Q: Which surface does this nanobody cover on its target, the putative pterin-4-alpha-carbinolamine dehydratase from an Actinomycetota bacterium? The two starting sequences are these.
Target: MRYTPLDDEAARALPQLADWNIGDGSISREFQLRSFAVIADFVRDVISASDRLDHHPDIDIRYPNRVFIRVTTHAVGGLSTHDVELATEIDSISRRV
Starting nanobody: QVQLQESGGGLVQAGGSLRLSCAASGSIPSIYADGWYRQAPGKQRELLASIYSDGSIDYADSVKDRFTISRDNAKNTVYLQINSLKPEDTAVYYCNSIILDSDGRLRVYWGQGTQVTVSS

Predicted structure:
């Protein structure tokens, strides 16, 4: 089994996802960064981590300094523990930029 | 189906201590994570502590130096030691467990809560 499905209510009980919006089998978060230029560093590192974890988000870049990220696991029609792992890494990246 | 039962609440004077227990019963679960929460009247439920299947632990900053979570896997029981209690710690305390059910899904189960009342 490649993905362990995770109910939305179970995801809401995970402290790793405290800053994420959870619903309809997905998690999302908007990041407000210092500048538009910092977005390049943030997105580069998110993409790199996503490739390393073999799990990829939707990334939406908005002027002047916002990035909206959405994560789900299509193979299970909802959330999985892979979404939690990626979200944790993205939060860590956001603290370094 | 898993059932969680909290115990150990009660009335205690400020500065005192209590040990809360959360015992799981039913089928033997594969536990992913356990947590302790509290909810005071008129406030949102607040996460206090989590313990994961790999033994890692997280605490809320508000309770970090006063509360200790632990687990006894042989008894399927999670504990919250709550020390140096203050009147603002008065709340209903809840446990939960995130458990891998027989259908292969992770689901959350909640206890019914135990009241902790701290007198000044």
């Amino acid at each position: 089994m490649r993905y362990t499905p995770l109910d939305d209510e179970a995801a809401r009980a995970l402290p790793q996802l405290a800053d994420w919006n959870i619903g309809d089998g997905s998690i999302s978060r908007e990041f407000q960064l210092r500048s538009f230029a910092v977005i390049a560093d943030f997105v580069r590192d998110v993409i790199s981590a996503s490739d390393r974890l073999d799990h990829h988000p939707d990334i939406d870049i908005r002027y002047p300094n916002r990035v909206f990220i959405r994560v789900t696991t299509h193979a299970v029609g909802g959330l999985s523990t892979h979404d939690v792992e990626l979200a944790t890494e993205i939060d860590s990246i956001s603290r370094r930029v | 189906q898993v059932q969680l039962q909290e115990s150990g609440g009660g009335l205690v004077q400020a500065g005192g201590s209590l040990r809360l227990s959360c015992a799981a019963s039913g089928s033997i679960p594969s536990i992913y994570a356990d947590g302790w929460y509290r909810q005071a009247p008129g406030k949102q439920r607040e996460l206090l502590a989590s313990i994961y299947s790999d033994g890692s632990i997280d605490y809320a900053d508000s309770v970090k130096d006063r509360f200790t979570i632990s687990r006894d896997n042989a008894k399927n029981t999670v504990y919250l030691q709550i020390n140096s209690l203050k009147p603002e710690d008065t709340a209903v305390y809840y446990c939960n467990s995130i458990i891998l059910d027989s259908d292969g899904r992770l689901r959350v189960y909640w206890g019914q809560g135990t009241q902790v009342t701290v007198s000044s």

A: It covers a mostly greasy patch near the target's N-terminus, with acidic residues among the greasy ones. One side is the loop from Thr4 to Asp7, the middle is a helix offering Glu9, Ala10 and Ala13, and the other side is the loop Leu14, Pro15 and Gln16, with Thr81 of another helix close by. In the starting model, the nanobody's CDR3 handles the first loop and the helix: Leu106 sits against Thr4 and Leu6, Arg105 and Arg107 form salt bridges with Asp7, and Ile98 and Val108 rest on the helix. Tyr32 of CDR1 reaches Leu14 and Thr81, while Ser50 and Tyr52 of CDR2 and Leu47 of the framework meet Pro15. Residues are numbered sequentially along each chain. Structures are computed, and so is every verdict on whether a mutation strengthens, weakens or preserves binding; none of it is measured.

Q: Start with CDR3. What does the mutant carrying L100I and L106I do to the starting design, which is the first template?

A: The modelled interaction gets weaker, so the template stays. Ile106 keeps Leu106's contacts with Thr4 and Leu6 and its backbone hydrogen bonds with Pro5 and Asp7. Residue 100, which only grazes Thr4 as leucine, loses even that. Elsewhere, Tyr52 loses its hydrogen bond to Gln16 and Ile98 its contact with Ala10, while Trp110 gains a hydrogen bond to Glu9. Isoleucine is as greasy as leucine but branches closer to the backbone, so shape may matter here; the pair cannot be separated.

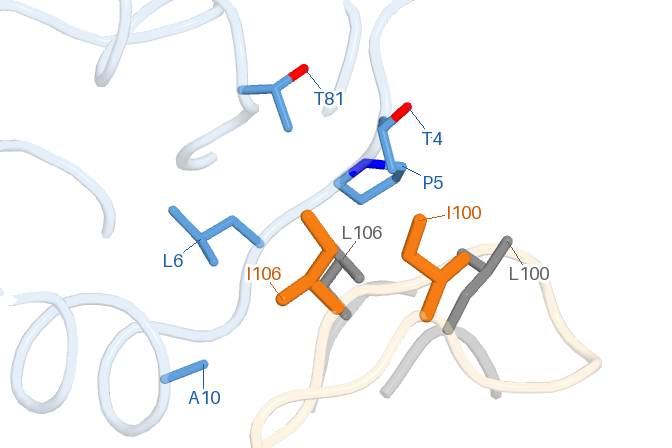
Close-up of L106I and L100I, with the old side chains gray, the new ones orange, and target residues Thr4, Pro5, Leu6, Ala10 and Thr81 blue. In every panel, a dashed line is a polar contact in that particular model; a bond that most other predictions lack is treated as absent in the text.

Q: What about S50L and Y52F in CDR2, together with L100F in CDR3?

A: This mutant is much less likely to bind, by the model, and the template is kept. In the template, Ser50 touches Pro15, Tyr52 touches Pro15 and Gln16 and hydrogen-bonds to Gln16, and Leu100 is at the edge of Thr4. The mutant's placement is too uncertain to read new contacts from. Y52F certainly removes a hydroxyl, and the other two mutations add bulk, but nothing shows which of the three does the harm.

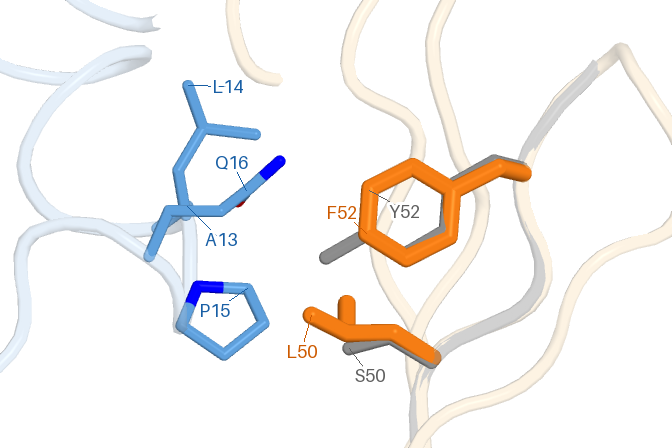
Close-up of Y52F and S50L laid onto the earlier design's pose, with target residues Ala13, Leu14, Pro15 and Gln16.

Q: Now P29L in CDR1 with Y52N in CDR2, on the same template?

A: The calculation favors this pair, and both mutations carry forward into a new template. The contacts do not explain why. Residue 29 has no steady contact with the target as proline or as leucine. Tyr52 gives up its contacts with Pro15 and Gln16 and its hydrogen bond, and Asn52 merely grazes Gln16. The tyrosine's contacts are evidently not indispensable in the model, but the gain belongs to the pair.

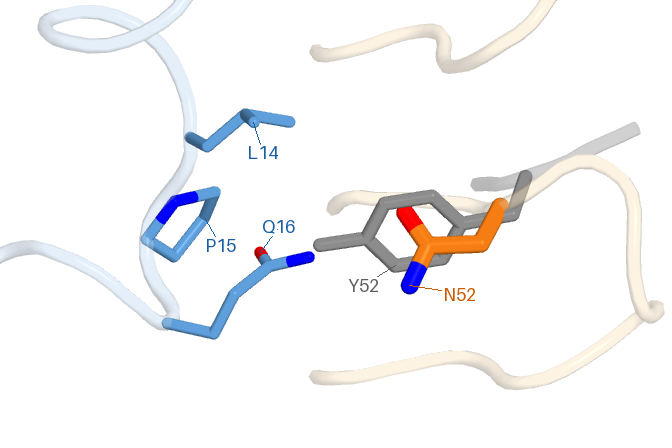
Close-up of Y52N, with target residues Leu14, Pro15 and Gln16.

Q: On that new template, what do G104R and R107N do in CDR3?

A: Computed binding goes down sharply, and the template is unchanged. Before the mutations, Gly104 lies at the margin of Pro5 and Arg107 forms a salt bridge with Asp7. Asparagine has no charge to offer Asp7, while Arg104 puts a long, charged side chain where there was none. With no reliable pose for the mutant, the damage cannot be assigned to either change.

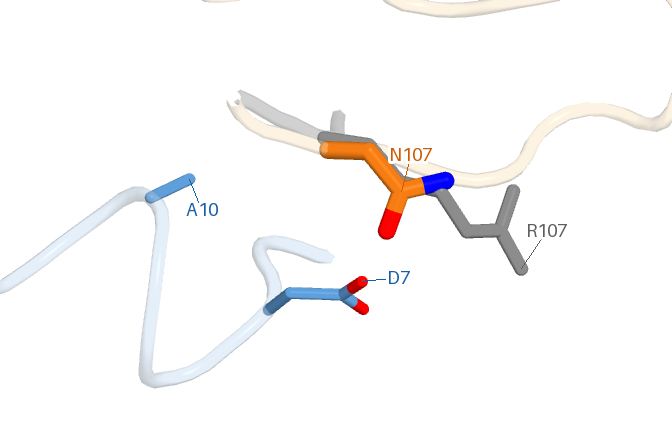
Close-up of R107N laid onto the earlier design's pose, with target residues Asp7 and Ala10.

Q: And a mutant with N52L, N96M and R107Y?

A: It is expected to leave affinity about where it was, so the template stays. Leu52 settles on Gln16, which Asn52 only grazes, and Met96 makes a fuller contact with Ala13 than Asn96 does. Tyr107 still rests on Asp7 but no longer offers a salt bridge, and Ser50 regains contact with Pro15. Perhaps the added greasy contacts offset the lost charge pair, though the mutations are not tested apart.

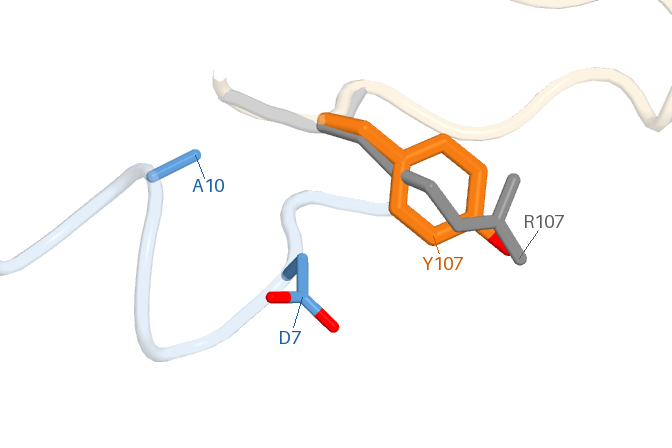
Close-up of R107Y, with target residues Asp7 and Ala10.

Q: Next, a single mutation in CDR1: A33Y. How does it fare?

A: It is expected to enhance affinity, and it joins P29L and Y52N in the template. Ala33 is too small to do more than graze Leu14; Tyr33 lies against both Leu14 and Pro15. A broad aromatic side chain probably suits this greasy loop better than a methyl group. As the only mutation, A33Y can take the credit in the prediction.

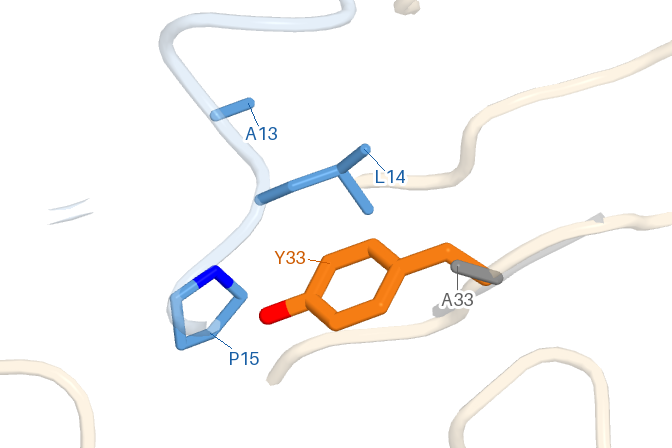
Close-up of A33Y, with target residues Ala13, Leu14 and Pro15.

Q: With Tyr33 in place, what happens on adding N52D, R105T and L106G?

A: The calculation disfavors the trio, and the template stands. Asp52 grazes Gln16 just as Asn52 does. Thr105 touches Pro5 and Leu6 but loses the salt bridge to Asp7, and the unmutated Arg107 loses its own as well. Gly106 keeps the backbone hydrogen bonds with Pro5 and Asp7, yet has no side chain to set against Thr4 and Leu6. New contacts from Leu100 to Thr4 and from Val108 to Ala13 do not make up the difference. The missing leucine side chain is a plausible contributor, not an isolated cause.

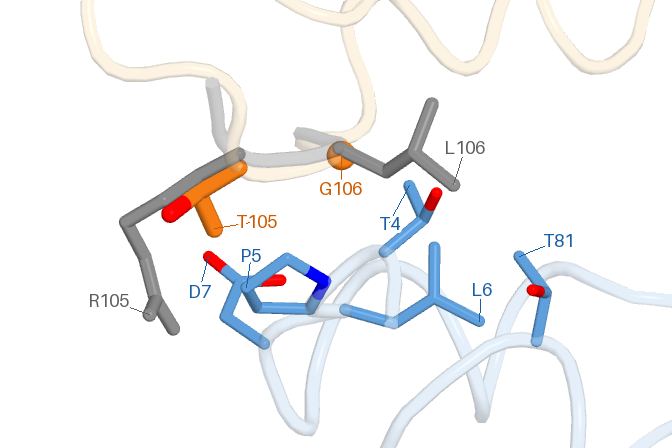
Close-up of L106G and R105T, with target residues Thr4, Pro5, Leu6, Asp7 and Thr81.

Q: What if R105T is paired with Y32S in CDR1 instead?

A: The modelled interaction gets far weaker, leaving the template as it was. Tyr32 covers Leu14 and Thr81, whereas Ser32 holds no steady contact with the target. Thr105 stays on Pro5 without a salt bridge to Asp7, and Arg107 loses its salt bridge too. Serine is probably too small and polar to replace the tyrosine, but the changes at residue 105 come with it.

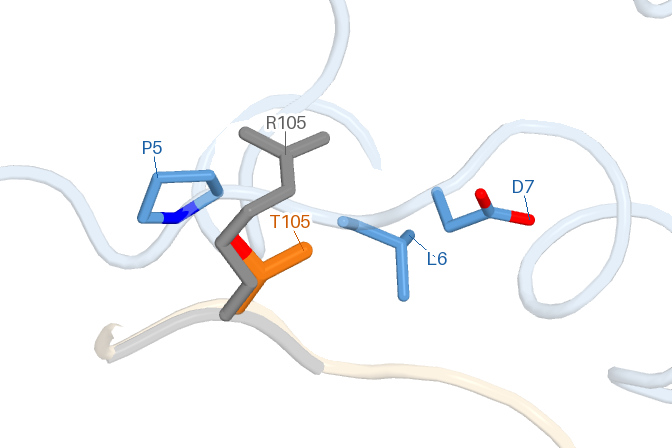
Close-up of R105T, with target residues Pro5, Leu6 and Asp7.

Q: How about Y33R, S50R and L100P together?

A: By the model, this mutant is far less likely to bind, and the template does not change. It gives up Tyr33's contacts with Leu14 and Pro15. Ser50 has no steady contact in this template, and Leu100 just reaches Thr4. Two added positive charges near a greasy loop are a likely burden, but the mutant's pose is too unsure to confirm that, and L100P may contribute.

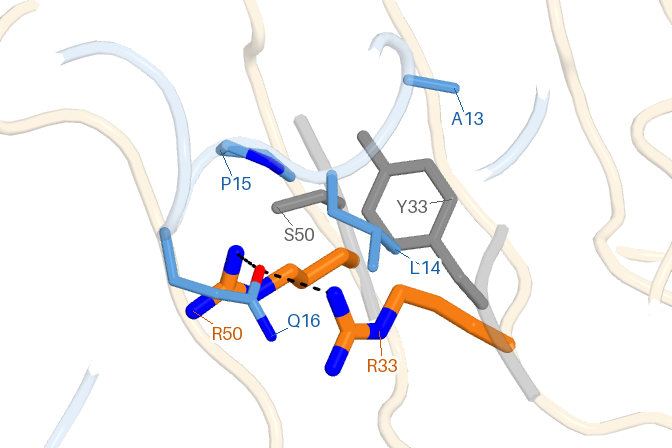
Close-up of Y33R and S50R, with target residues Ala13, Leu14, Pro15 and Gln16.

Q: Does Y32S do any differently when R105Y accompanies it?

A: Computed binding again drops a long way, so the template is retained. The mutations replace Tyr32, which covers Leu14 and Thr81, and Arg105, which touches Pro5 and pairs with Asp7. No dependable pose shows what Ser32 and Tyr105 do instead. The loss of Tyr32's aromatic surface is common to both serine mutants, but each also changes residue 105, so the inference remains shared.

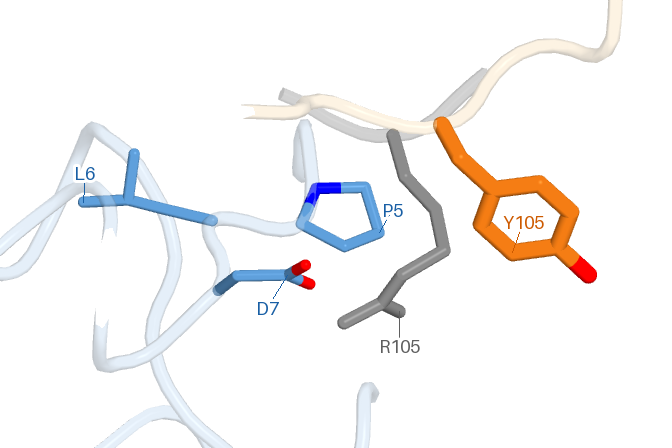
Close-up of R105Y laid onto the earlier design's pose, with target residues Pro5, Leu6 and Asp7.

Q: Back to positions 104 and 107: what do G104L and R107V give?

A: Predicted affinity is essentially unchanged, and the template stays. Leu104 grazes Pro5, where Gly104 grazes both Thr4 and Pro5. Val107 trades the salt bridge with Asp7 for slight contacts with Asp7 and Ala10. In the model, then, Arg107's charge pair is not strictly required, at least in this combination.

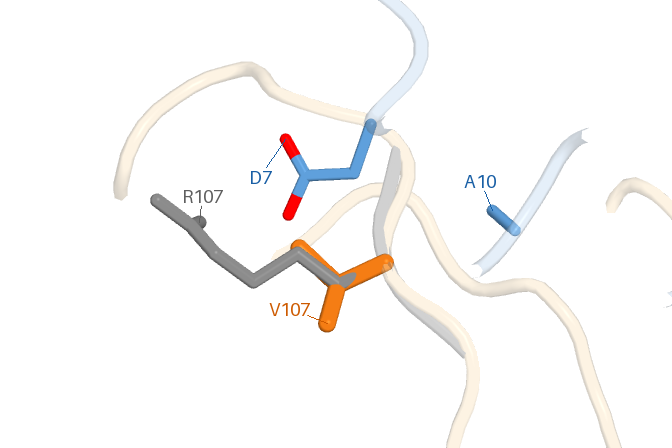
Close-up of R107V, with target residues Asp7 and Ala10.

Q: And L106V by itself?

A: This small trim is heavily disfavored by the calculation, and the template keeps its leucine. Leu106 sits on Thr4 and Leu6 while its backbone hydrogen-bonds with Pro5 and Asp7. Valine is also greasy but shorter, so it probably fills the space less well. The mutant has no trustworthy pose to show which contacts go, but no other mutation shares the blame.

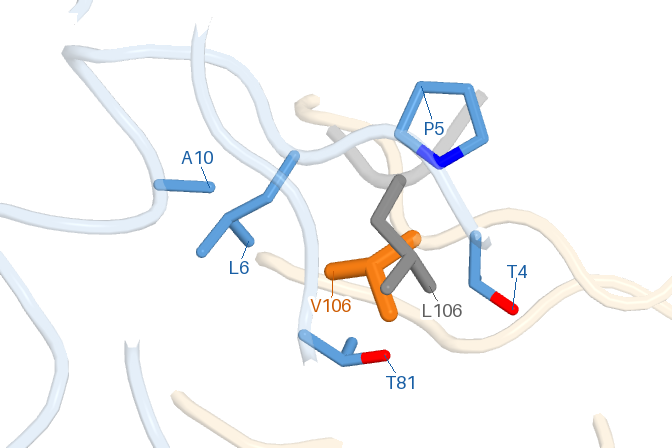
Close-up of L106V, with target residues Thr4, Pro5, Leu6, Ala10 and Thr81.

Q: What does the mutant with D34S, D101G and R105I do?

A: It is more likely to bind, by the model, and all three mutations enter the template alongside P29L, Y52N and A33Y. Residues 34 and 101 have no steady contact with the target before or after. Arg105 touches Pro5 and pairs with Asp7; Ile105 gives up the salt bridge but rests on both residues. Val108 also gains contact with Ala13. A greasy side chain may suit Pro5 well, though the two mutations away from the interface could share the credit.

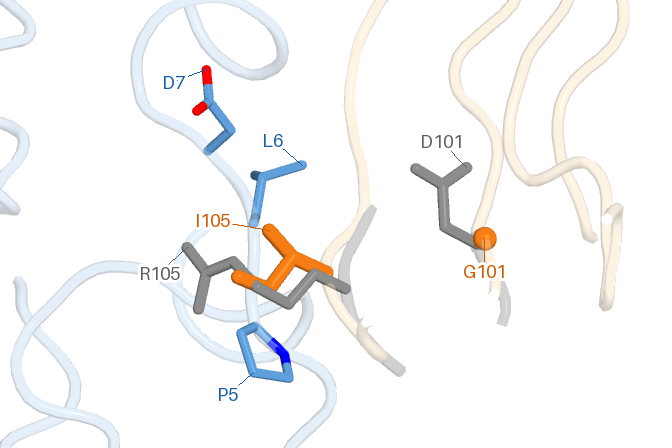
Close-up of R105I and D101G, with target residues Pro5, Leu6 and Asp7.

Q: From this template, what follows from Y33I with I105T?

A: The pair is expected to reduce affinity, so Tyr33 and Ile105 remain. The listed contacts do not reveal why: Ile33 still meets Leu14 and Pro15, and Thr105 still meets Pro5 and Asp7. One possibility is that losing an aromatic ring at one site and greasy surface at the other makes those contacts poorer.

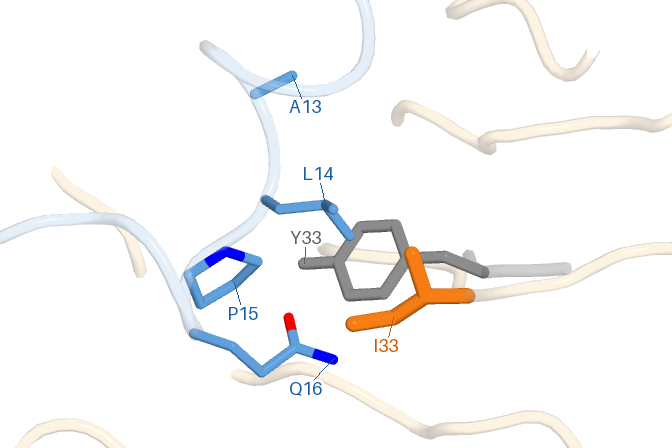
Close-up of Y33I, with target residues Ala13, Leu14, Pro15 and Gln16.

Q: What about N96D, alone?

A: The modelled interaction weakens, and the template holds. Residue 96 grazes Ala13 both as asparagine and as aspartate, so the contact itself explains little. The new negative charge is the likelier problem, since Ala13 offers it no partner and the surface already carries acidic residues.

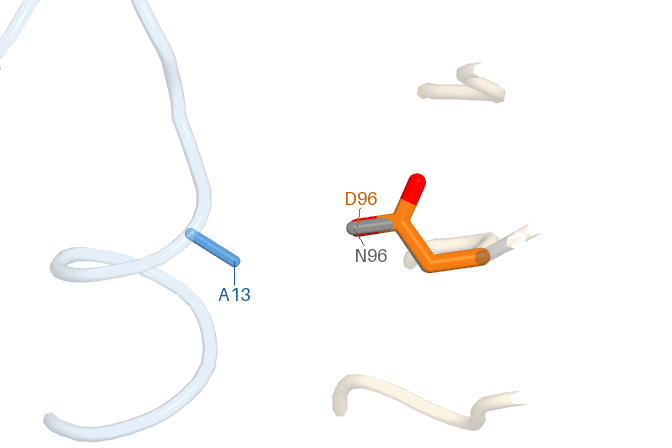
Close-up of N96D, with target residue Ala13.

Q: And Y32L, Y33M and I105Q together?

A: Computed binding falls steeply, and the template stands. Tyr32 on Leu14 and Thr81, Tyr33 on Leu14 and Pro15, and Ile105 on Pro5 and Asp7 are all replaced at once. Leucine and methionine are greasy but not aromatic, and glutamine is polar, which may suit these sites less well. Without a confident pose, the three effects cannot be told apart.

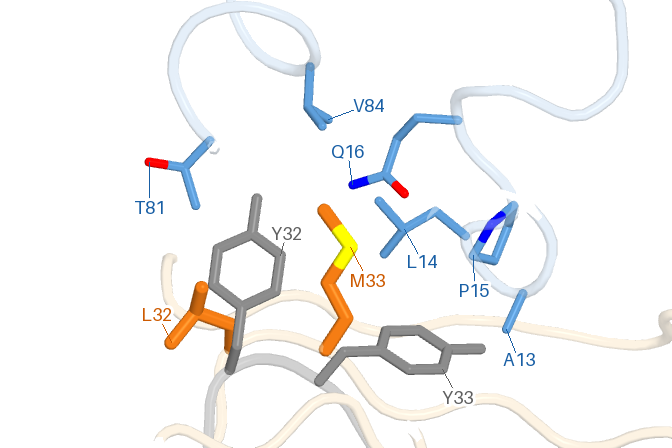
Close-up of Y33M and Y32L, with target residues Ala13, Leu14, Pro15, Gln16, Thr81 and Val84.

Q: Which design is the best overall, then?

A: It is the template carrying P29L, A33Y, D34S, Y52N, D101G and R105I, with a modelled interaction far stronger than the starting design's.
Final nanobody: QVQLQESGGGLVQAGGSLRLSCAASGSILSIYYSGWYRQAPGKQRELLASINSDGSIDYADSVKDRFTISRDNAKNTVYLQINSLKPEDTAVYYCNSIILGSDGILRVYWGQGTQVTVSS

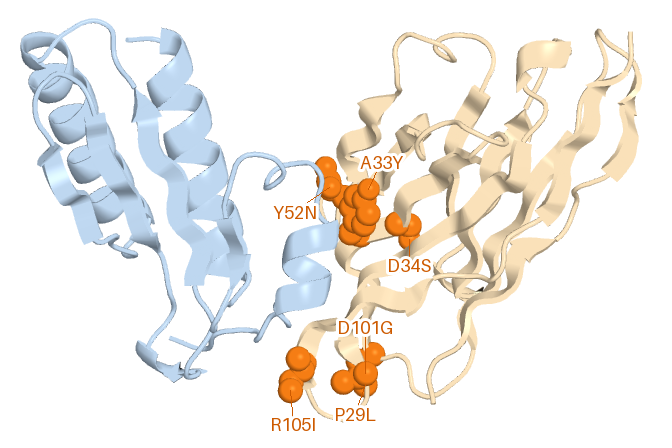
The whole final complex, with the target pale blue, the nanobody pale orange, and the side chains that differ from the start shown as orange spheres.

Q: So what does this target want from a binder?

A: The predictions favor greasy, well-fitted side chains across both loops. Position 106 gives the clearest lesson: keep leucine against Thr4 and Leu6, since valine alone is heavily disfavored, and isoleucine and glycine sit in weaker mutants. At position 33, tyrosine over Leu14 and Pro15 is a clear gain over alanine; arginine, isoleucine and methionine all appear in losing combinations. Tyrosine at 32, over Leu14 and Thr81, also looks worth keeping, though its replacements are never tested alone.

At position 105, isoleucine beside Pro5 and Asp7 is the favored choice, with some doubt because it arrives with two other mutations. Arg107 can pair with Asp7, but tyrosine and valine there come out about even in combination, so the salt bridge looks useful rather than essential. Position 52 does not need its original tyrosine, although the contacts never explain why asparagine does well. What to avoid is a negative charge at 96, near Ala13, and, more tentatively, arginine at 33 or 50 beside the Leu14 and Pro15 loop.